# Tuning a minibinder against a DUF1963 domain-containing protein

The target is a DUF1963 domain-containing protein.

Target sequence: MEKPTIAYDIAFSANNTNTGEGWCCGAPTGISTTQWPRGRSNGEPMAHIWTLLVPEQYRTKGSEYMAISLFHADDHVSDTIEDVAALFESETFKEPATAIPFWKALLDYTQNKHPQEQYFEDLIGGGWALIWLTEAEFRSTSTAVPDPAIGIYPGYETFDGTNAYKQNSPAKYITLVERTNDPNVGKNITEFPDEEEENAYVPLFTTKAGALDLDDRFFGKSHFGGTSSPSQGEPDFSPFYFEFDEVFGNANLGGDGVAQIDLLHDKFDWSCG

Starting minibinder: SREENARLKAELEERLAVLRAELRAMIRSAARRGLPNPLFISRVSDVPDPEYAAEVREFHDRLREAFGLNRIAQRL

Here is the predicted structure of the unmutated complex.
């Protein structure tokens, strides 16, 4: 796959106009209600973070998969429901069906996941699901969240964290804007570039004279490719990556955290600090 | 060597599992005490109770260490 030559920034659209290029918050499109990802600690529908058009140069799964949706569960704060965790730990484990609608709906999800769903567990145990969408899916209708009667385990009274019912902000629409004059487009990102490599990646926070460490253009941007602005340091990712912070979708990243998704190698990382 | 890297990675991943459990326990302890989740506190100076401020500082020190160890483990 040829290296990207263009990086893109996320910009919120004027007057919240739907430009057809994506949004954060609100609802996903194109998946069924059964396919709505479930948290692995308590089985609740994950919060929808954003749904985005993927620029052509970043379509690492083939040209037909031209959008992505991200979901998040705060599994690190949720009390684990043992039977739910056991279901996710053994995909062949099946409890006998009961009259409890929650259990049936959760089992239906595990058996009928969207075929392009990827799951990531972050360092502290938070859950993330990424779904690659076709154009028909991306441009289809909004997906209804599972009804709480089937989305919440009966008698579960204490929950501290994020799910689709607590994250109900309206959609904020975005446009993709070409980033100008980014010397790192097409380079593997890294905190520790090879000093002998000509045209190596230049970390934003390097101390070398003439470096990018004081260039405000790259701070606080959610973006595809180019120069990373991490909280602690760059992951070792391909040039085919997306970076976002809490402003884009309200995911809990520790207040000042930044996350990256390597779209080529299917990796997720984040840090705060 | 590959054998040394594999051994180091296993040791780091074991230590990361311990740190993860400790971080989760600290979050759950705060919740049970009716205290703010330390993951959501970006500045320790915003915590008025000095005893809890020290706990939040310790949480962030361990979280920072966990992120650092994870990046080392990813390179091995």
């Amino acid at each position: 796959m040829e290296k990207p030559t263009i990086a893109y920034d996320i910009a919120f659209s004027a007057n919240n106009t739907n430009t057809g290029e994506g949004w954060c918050c609100g609802a996903p499109t194109g998946i069924s209600t059964t396919q709505w990802p479930r948290g692995r600690s308590n089985g609740e529908p994950m919060a929808h973070i954003w749904t985005l058009l993927v620029p052509e140069q970043y379509r690492t799964k083939g040209s037909e998969y031209m959008a992505i949706s991200l979901f998040h569960a705060d599994d690190h704060v949720s009390d684990t429901i043992e039977d739910v965790a056991a279901l996710f730990e053994s995909e062949t484990f099946k409890e006998p069906a009961t009259a409890i609608p929650f259990w049936k709906a959760l089992l239906d999800y595990t058996q009928n996941k969207h075929p392009q769903e990827q799951y990531f567990e972050d360092l502290i145990g938070g859950g993330w699901a990424l779904i690659w969408l076709t154009e028909a899916e991306f441009r289809s209708t909004s997906t209804a969240v599972p009804d709480p009667a089937i989305g919440i385990y009966p008698g579960y009274e204490t929950f501290d964290g994020t799910n689709a019912y607590k994250q109900n902000s309206p959609a904020k629409y975005i446009t993709l804007v070409e980033r100008t004059n980014d010397p790192n487009v097409g380079k593997n990102i890294t905190e520790f570039p090879d000093e002998e490599e000509e045209n190596a990646y230049v970390p934003l926070f390097t101390t070398k004279a003439g470096a990018l460490d004081l260039d405000d253009r790259f701070f606080g941007k959610s973006h595809f490719g180019g120069t990373s602005s991490p909280s602690q340091g760059e992951p070792d990712f391909s040039p085919f990556y997306f970076e976002f912070d809490e402003v884009f979708g309200n995911a809990n990243l520790g207040g000042d955290g930044v996350a990256q998704i390597d779209l080529l190698h299917d990796k997720f990382d984040w840090s705060c600090g | 060597s590959r054998e040394e890297n594999a051994r180091l990675k296993a040791e780091l991943e074991e230590r990361l599992a311990v740190l993860r459990a400790e971080l989760r326990a600290m979050i759950r302890s705060a919740a049970r005490r009716g205290l703010p989740n330390p993951l959501f506190i970006s500045r320790v100076s915003d915590v008025p109770d000095p005893e809890y401020a020290a706990e939040v500082r310790e949480f962030h020190d361990r979280l920072r260490e966990a992120f650092g160890l994870n990046r080392i483990a990813q390179r091995l």

Every structure and binding outcome here is a computational prediction, not a laboratory measurement.

## Helix contacts near target Leu123 and Gly233

Is the Leu16Ala/Arg20Lys/Arg71Ala variant predicted to be a stronger binder than the starting design, the first baseline? No, much weaker. On binder helix 1, Leu16 grazes target Leu123, while Arg20 hydrogen-bonds to that residue's backbone. On helix 2, Arg71 bonds to the backbone of target Gly233. Alanine cannot offer such a bond, and lysine may imitate arginine poorly, but the variant has no reliable bound structure to confirm this.

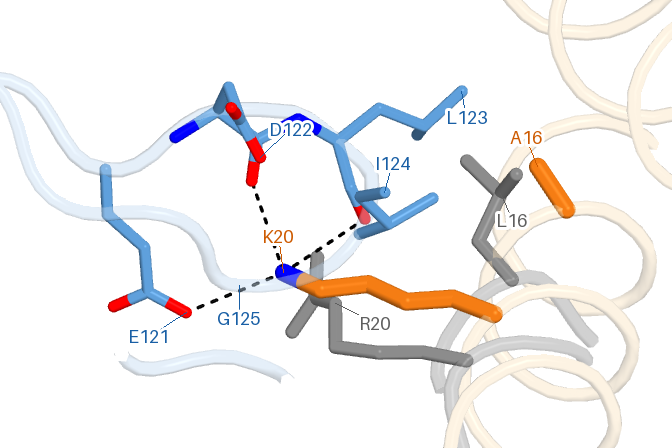
Arg20Lys and Leu16Ala, with old side chains gray and new ones orange, beside target residues Glu121 to Gly125 in blue. Each close-up shows one of several predicted models, with close polar atoms joined by dashes; a bond that most other predictions lack is treated as absent in the text.

Is Arg24Asn/Ala66Leu/Arg71Gln expected to bind worse than the baseline? No, about equally, so the baseline stays. Asn24 on helix 1 keeps contact with target His76 and adds a hydrogen bond to the Ile124 backbone. Leu66 on helix 2 rests on target Leu123, as alanine does. Gln71 trades target Gly233 for hydrogen bonds to Glu191 and the Glu234 backbone, suggesting that a neutral polar side chain can stand in for arginine.

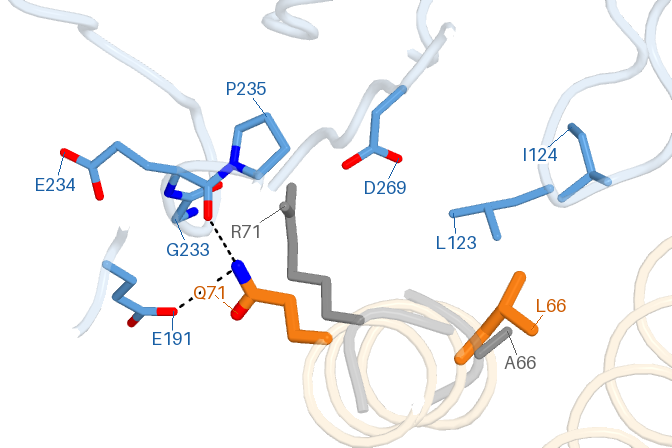
Arg71Gln and Ala66Leu with target Leu123, Glu191, Gly233 and Glu234.

In predicted binding, is Arg20Gln/Arg71Asp an improvement or a regression? A large regression. Both binder arginines donate hydrogen bonds to the target backbone, whereas glutamine has less reach and aspartate's side chain is no donor. Asp71 might also be repelled by target Glu191 and Asp269, although the variant cannot be placed with confidence.

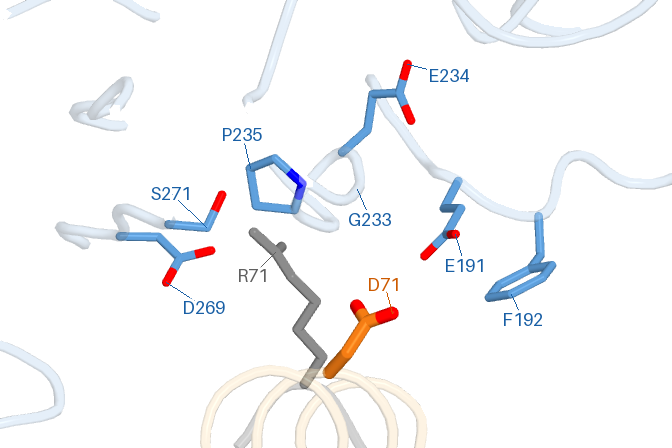
Arg71Asp among target Glu191, Gly233, Glu234 and Asp269.

## Helix 1 and the loop near target His76

Would Leu16Phe/Asn37Phe be expected to raise or lower binding? Lower it, most likely. Binder Leu16 only brushes target Leu123, and Asn37, in the binder's loop, only brushes target Val77. Aromatic rings could in principle extend these marginal contacts, but no dependable complex emerges, leaving the decline unexplained.

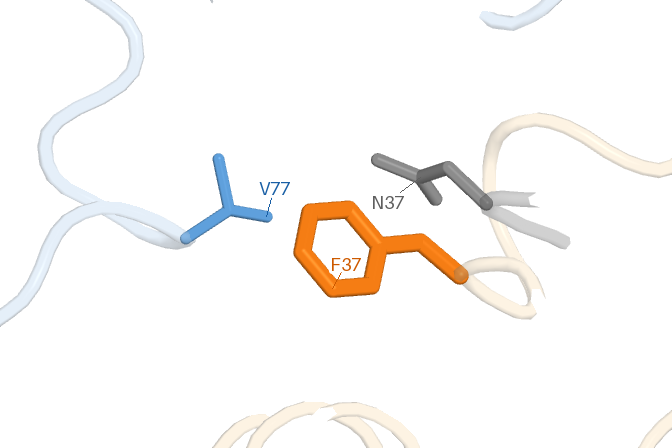
Asn37Phe beside target Val77.

Is Arg24Thr/Arg28His/Leu39Ser likely to strengthen binding? No, it is predicted to weaken it. In the baseline, Arg24 leans on target His76, Arg28 on helix 1 forms a salt bridge with target Asp79, and loop residue Leu39 lies against target His76 and Gly254. The shorter replacements plausibly give up charge and nonpolar surface, though their positions on the target are uncertain.

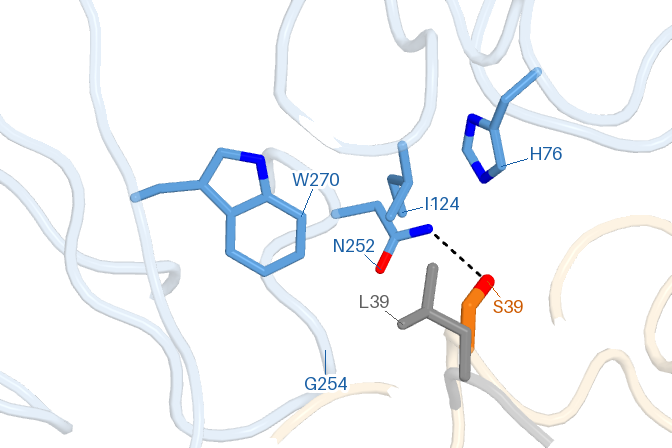
Leu39Ser with target His76, Ile124, Gly254 and Trp270.

Is Arg24Gln/Ile27Met/Ser42Lys modelled as a stronger binder than the baseline? Yes, much stronger, and it becomes the new baseline. Gln24 stays against target His76 and hydrogen-bonds to the Ile124 backbone. Where Ile27 on helix 1 meets target Val77, the longer, flexible methionine also reaches His76 and Ile124. Loop residue Ser42 hardly meets the target, but lysine lies along target Gly255 and pairs with Asp256. Binder Arg32 also gains a salt bridge to target Asp79. Each substitution could contribute, and this round isolates none.

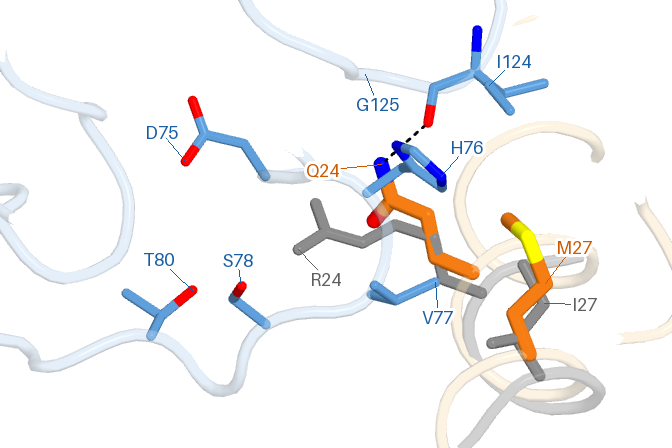
Arg24Gln and Ile27Met with target His76, Val77 and Ile124.

Is Gln24Arg/Leu39Val predicted to bind worse than this baseline? Yes, worse. Arg24 keeps the bond to the target Ile124 backbone and adds a salt bridge to Glu121. Val39, however, touches target Ile124 instead of Gly254 and Trp270, and loses a backbone hydrogen bond to Gly255. Short, branched valine may seat the loop less well, outweighing the added charge pair.

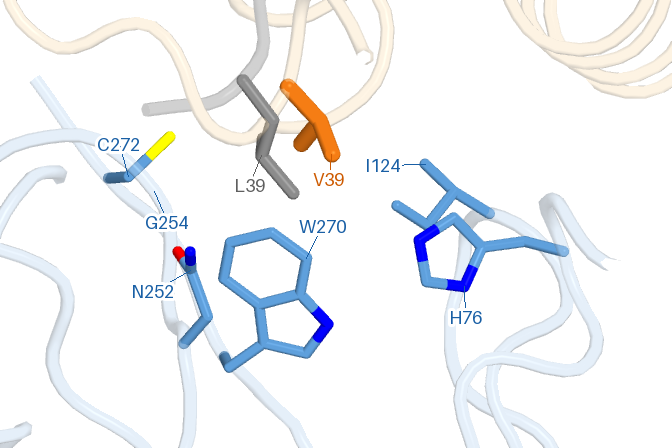
Leu39Val with target Ile124, Gly254 and Trp270.

For computed binding, is Gln24Asn/Met27His/Arg28Ser a step forward or back? A long step back. Asn24 loses the bond to target Ile124. His27 hydrogen-bonds to target His76 but no longer reaches Ile124. Ser28 makes no lasting contact, whereas arginine bonds to the target backbone at Asp75, Val77 and Ser78. This target loop seems to suit long side chains that can span the gap from helix 1.

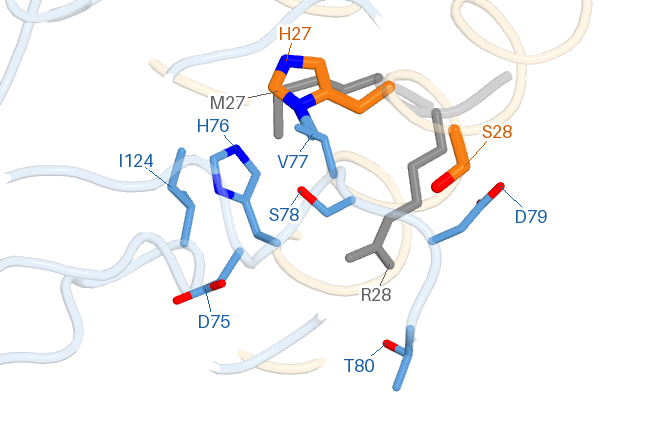
Arg28Ser and Met27His with target Asp75, His76, Val77, Ser78 and Ile124.

## Helix 2 and the loop near target Trp270

Should Ala66Phe/Phe67Tyr/Asn70Asp raise or lower predicted binding? Lower it, and sharply. All three original helix 2 residues touch target Leu123, and binder Phe67 also nestles against target Gln232, Trp270, Ser271 and Cys272. Extra bulk, a buried hydroxyl or an acid near target Asp269 could each disturb this patch. Without a trustworthy bound structure, the cause stays open.

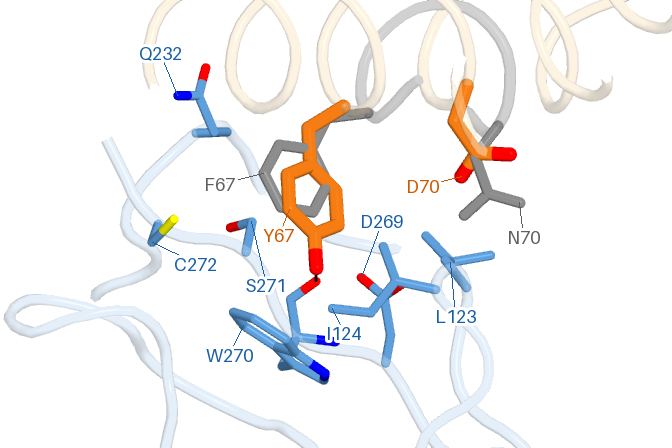
Phe67Tyr and Asn70Asp with target Leu123, Gln232, Asp269 and Trp270.

Is Phe40Arg/Arg64Asp likely to strengthen binding? Yes, the prediction improves, and both substitutions join the baseline. Loop residue Phe40 rests on target Asn252 and Gly254. Arginine keeps the Asn252 contact, hydrogen-bonds to it and forms a salt bridge with target Glu246. On helix 2, Arg64 has no persistent partner, while Asp64 hydrogen-bonds to target Gln232. Better matching of polar partners probably explains the gain, although either substitution could be responsible.

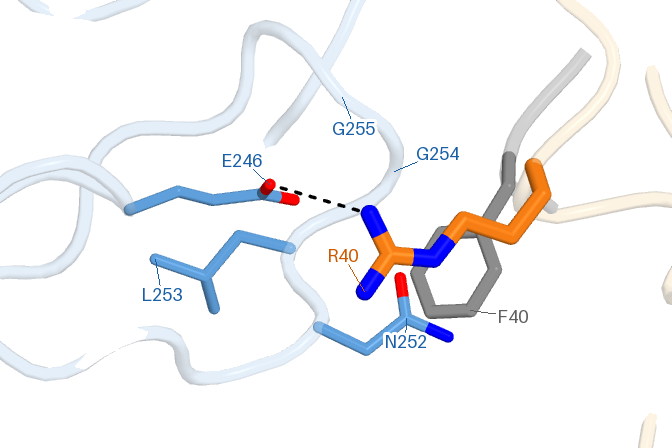
Phe40Arg with target Glu246, Asn252 and Gly254.

Is Ala21Glu/Asn37Ser/Leu39Phe expected to be a stronger binder than the updated baseline? No, far weaker. Position 21 on helix 1 has no stable target contact either way, and Ser37 remains peripheral. Phe39 keeps target Gly254 and Trp270 and adds His76, Ile124, Asn252 and Leu253, while binder Gln24 and Met27 lose their hold on target Ile124. The larger ring may win its contacts by displacing helix 1.

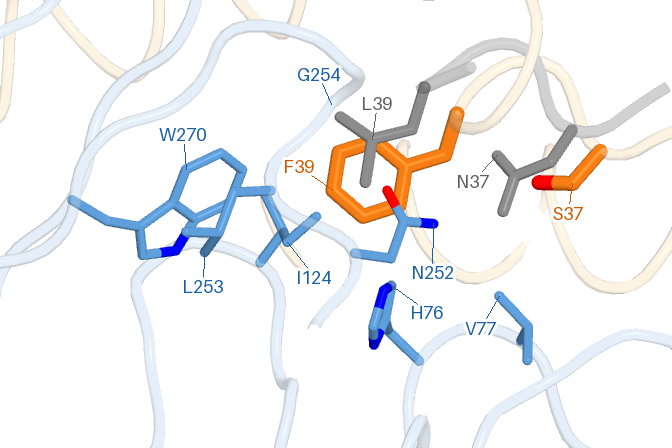
Leu39Phe and Asn37Ser with target His76, Val77, Ile124 and Trp270.

Is Ala31Gly/Leu63Phe/Arg71Met computed to bind worse than the baseline? Yes, much worse. Gly31 only skims the target, as alanine does, but may loosen helix 1. Phe63 on helix 2 turns a glancing contact into packing against target Ile124, Trp270 and Cys272. Meanwhile binder Phe67 loses target Cys272 and binder Asp64 loses target Gln232, which hints at crowding. Met71 still touches target Gly233 but removes a positive charge from acidic surroundings.

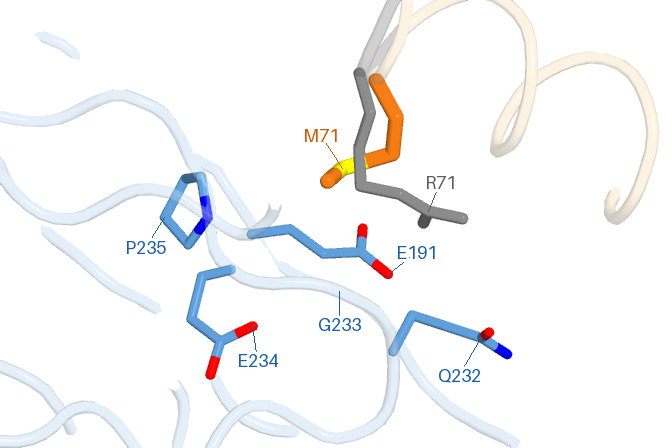
Arg71Met with target Glu191, Gly233 and Glu234.

## The edge at target Phe192 and the patch around Ile124

In modelled binding, is Met27Phe/Gln74Arg an improvement or a regression? A regression. Gln74 on helix 2 hydrogen-bonds to target Asp269. Arginine makes this a salt bridge, bonds to the target backbone at Gly233 and Glu234, and touches Pro235. Phe27 keeps methionine's partners, but binder Gln24 loses target Ile124 and binder Arg28 loses target Asp75 and Val77. The rigid ring may unsettle its neighbours, though these mixed contacts do not establish the cause.

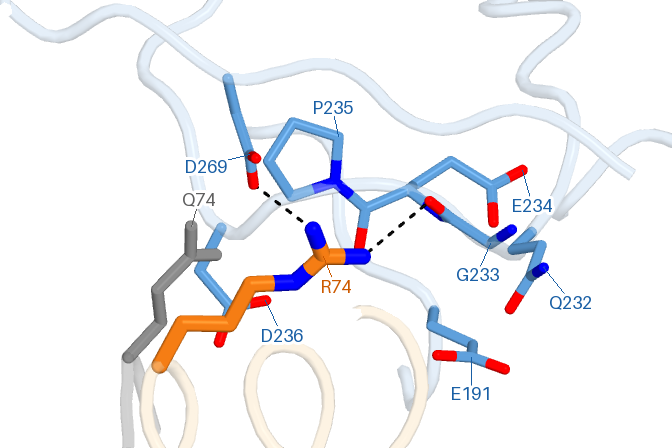
Gln74Arg with target Gly233, Glu234, Pro235 and Asp269.

Would Asp64Leu/Ala66Met/Arg75Leu be expected to raise or lower binding? Neither; it is about unchanged, and the baseline stays. Leu64 exchanges the bond to target Gln232 for contact with Gly273, and Met66 remains on target Leu123. On helix 2, Leu75 keeps target Phe192 but gives up arginine's bonds to Thr190 and Asp236. Binder Lys42 also loses its salt bridge, and Met27 its contact with target Ile124. Either these interactions are dispensable, or gains such as binder Gln24's hydrogen bond to target Ile124 compensate.

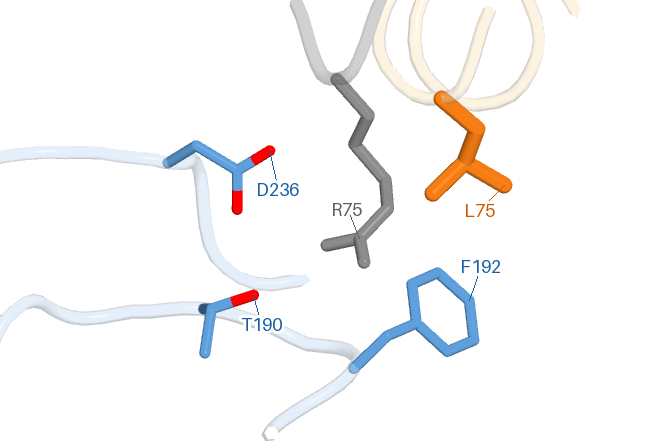
Arg75Leu with target Thr190, Phe192 and Asp236.

Is Leu39Phe/Ala66Gly likely to strengthen binding? No, it is predicted to weaken it greatly. Phe39 again spreads beyond leucine's footprint, onto target Ile124, Asn252 and Leu253. Binder Arg40 shifts from target Glu246 to Asp74 and Asp160, and binder Lys42 loses target Asp256. Gly66 nearly loses target Leu123 and may destabilize helix 2. Both rounds with Phe39 suggest that the ring is too large, but neither tests it alone.

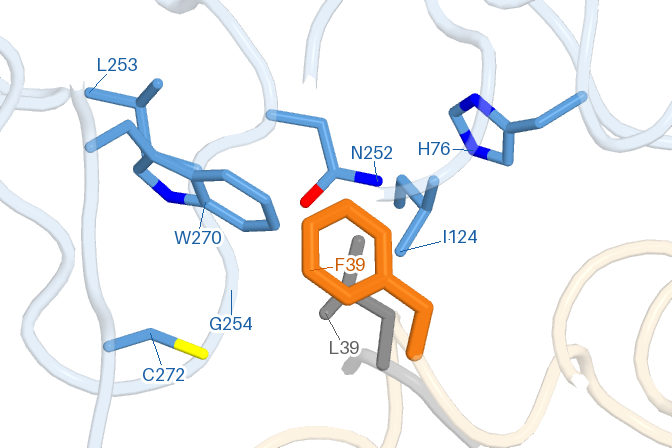
Leu39Phe with target Ile124, Asn252, Leu253, Gly254 and Trp270.

## The whole interface

The best design carries Arg24Gln/Ile27Met/Phe40Arg/Ser42Lys/Arg64Asp and is predicted to bind far better than the start.

Its sequence: SREENARLKAELEERLAVLRAELQAMMRSAARRGLPNPLRIKRVSDVPDPEYAAEVREFHDRLDEAFGLNRIAQRL

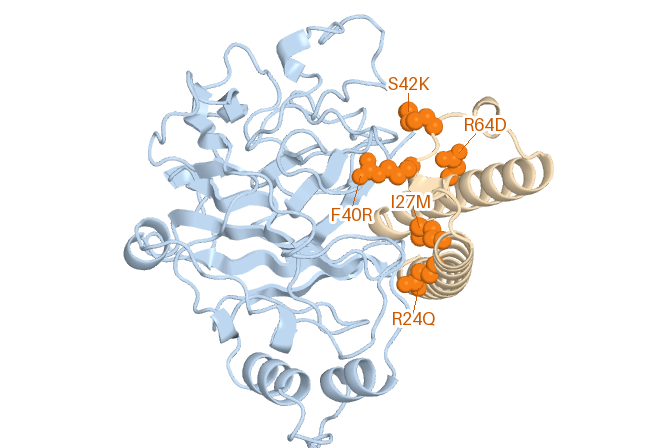
The final complex, with the target pale blue, the binder pale orange and side chains that differ from the start as orange spheres.

On binder helix 1, the predictions favor long, flexible side chains: arginines at 20 and 28 to bond to the target backbone, and Gln24 and Met27 to cover target His76 and Ile124. In the binder loop, they favor a mid-sized leucine at 39 against target Gly254 and Trp270, with positive charges at 40 and 42 facing target Glu246 and Asp256. On helix 2, they favor keeping Phe67 against target Leu123 and Trp270, and a hydrogen-bond donor such as arginine or glutamine at 71. Binder positions 64 and 75 appear to tolerate leucine, and 66 leucine or methionine.

The predictions disfavor variants that shorten binder Arg20 or Arg28, resize Leu39, put glycine in the helices, place acids at 70 or 71, or add aromatic rings at 27, 63 or 66. These substitutions all come in combinations, so each lesson is an inference, but added contacts alone clearly do not guarantee stronger predicted binding.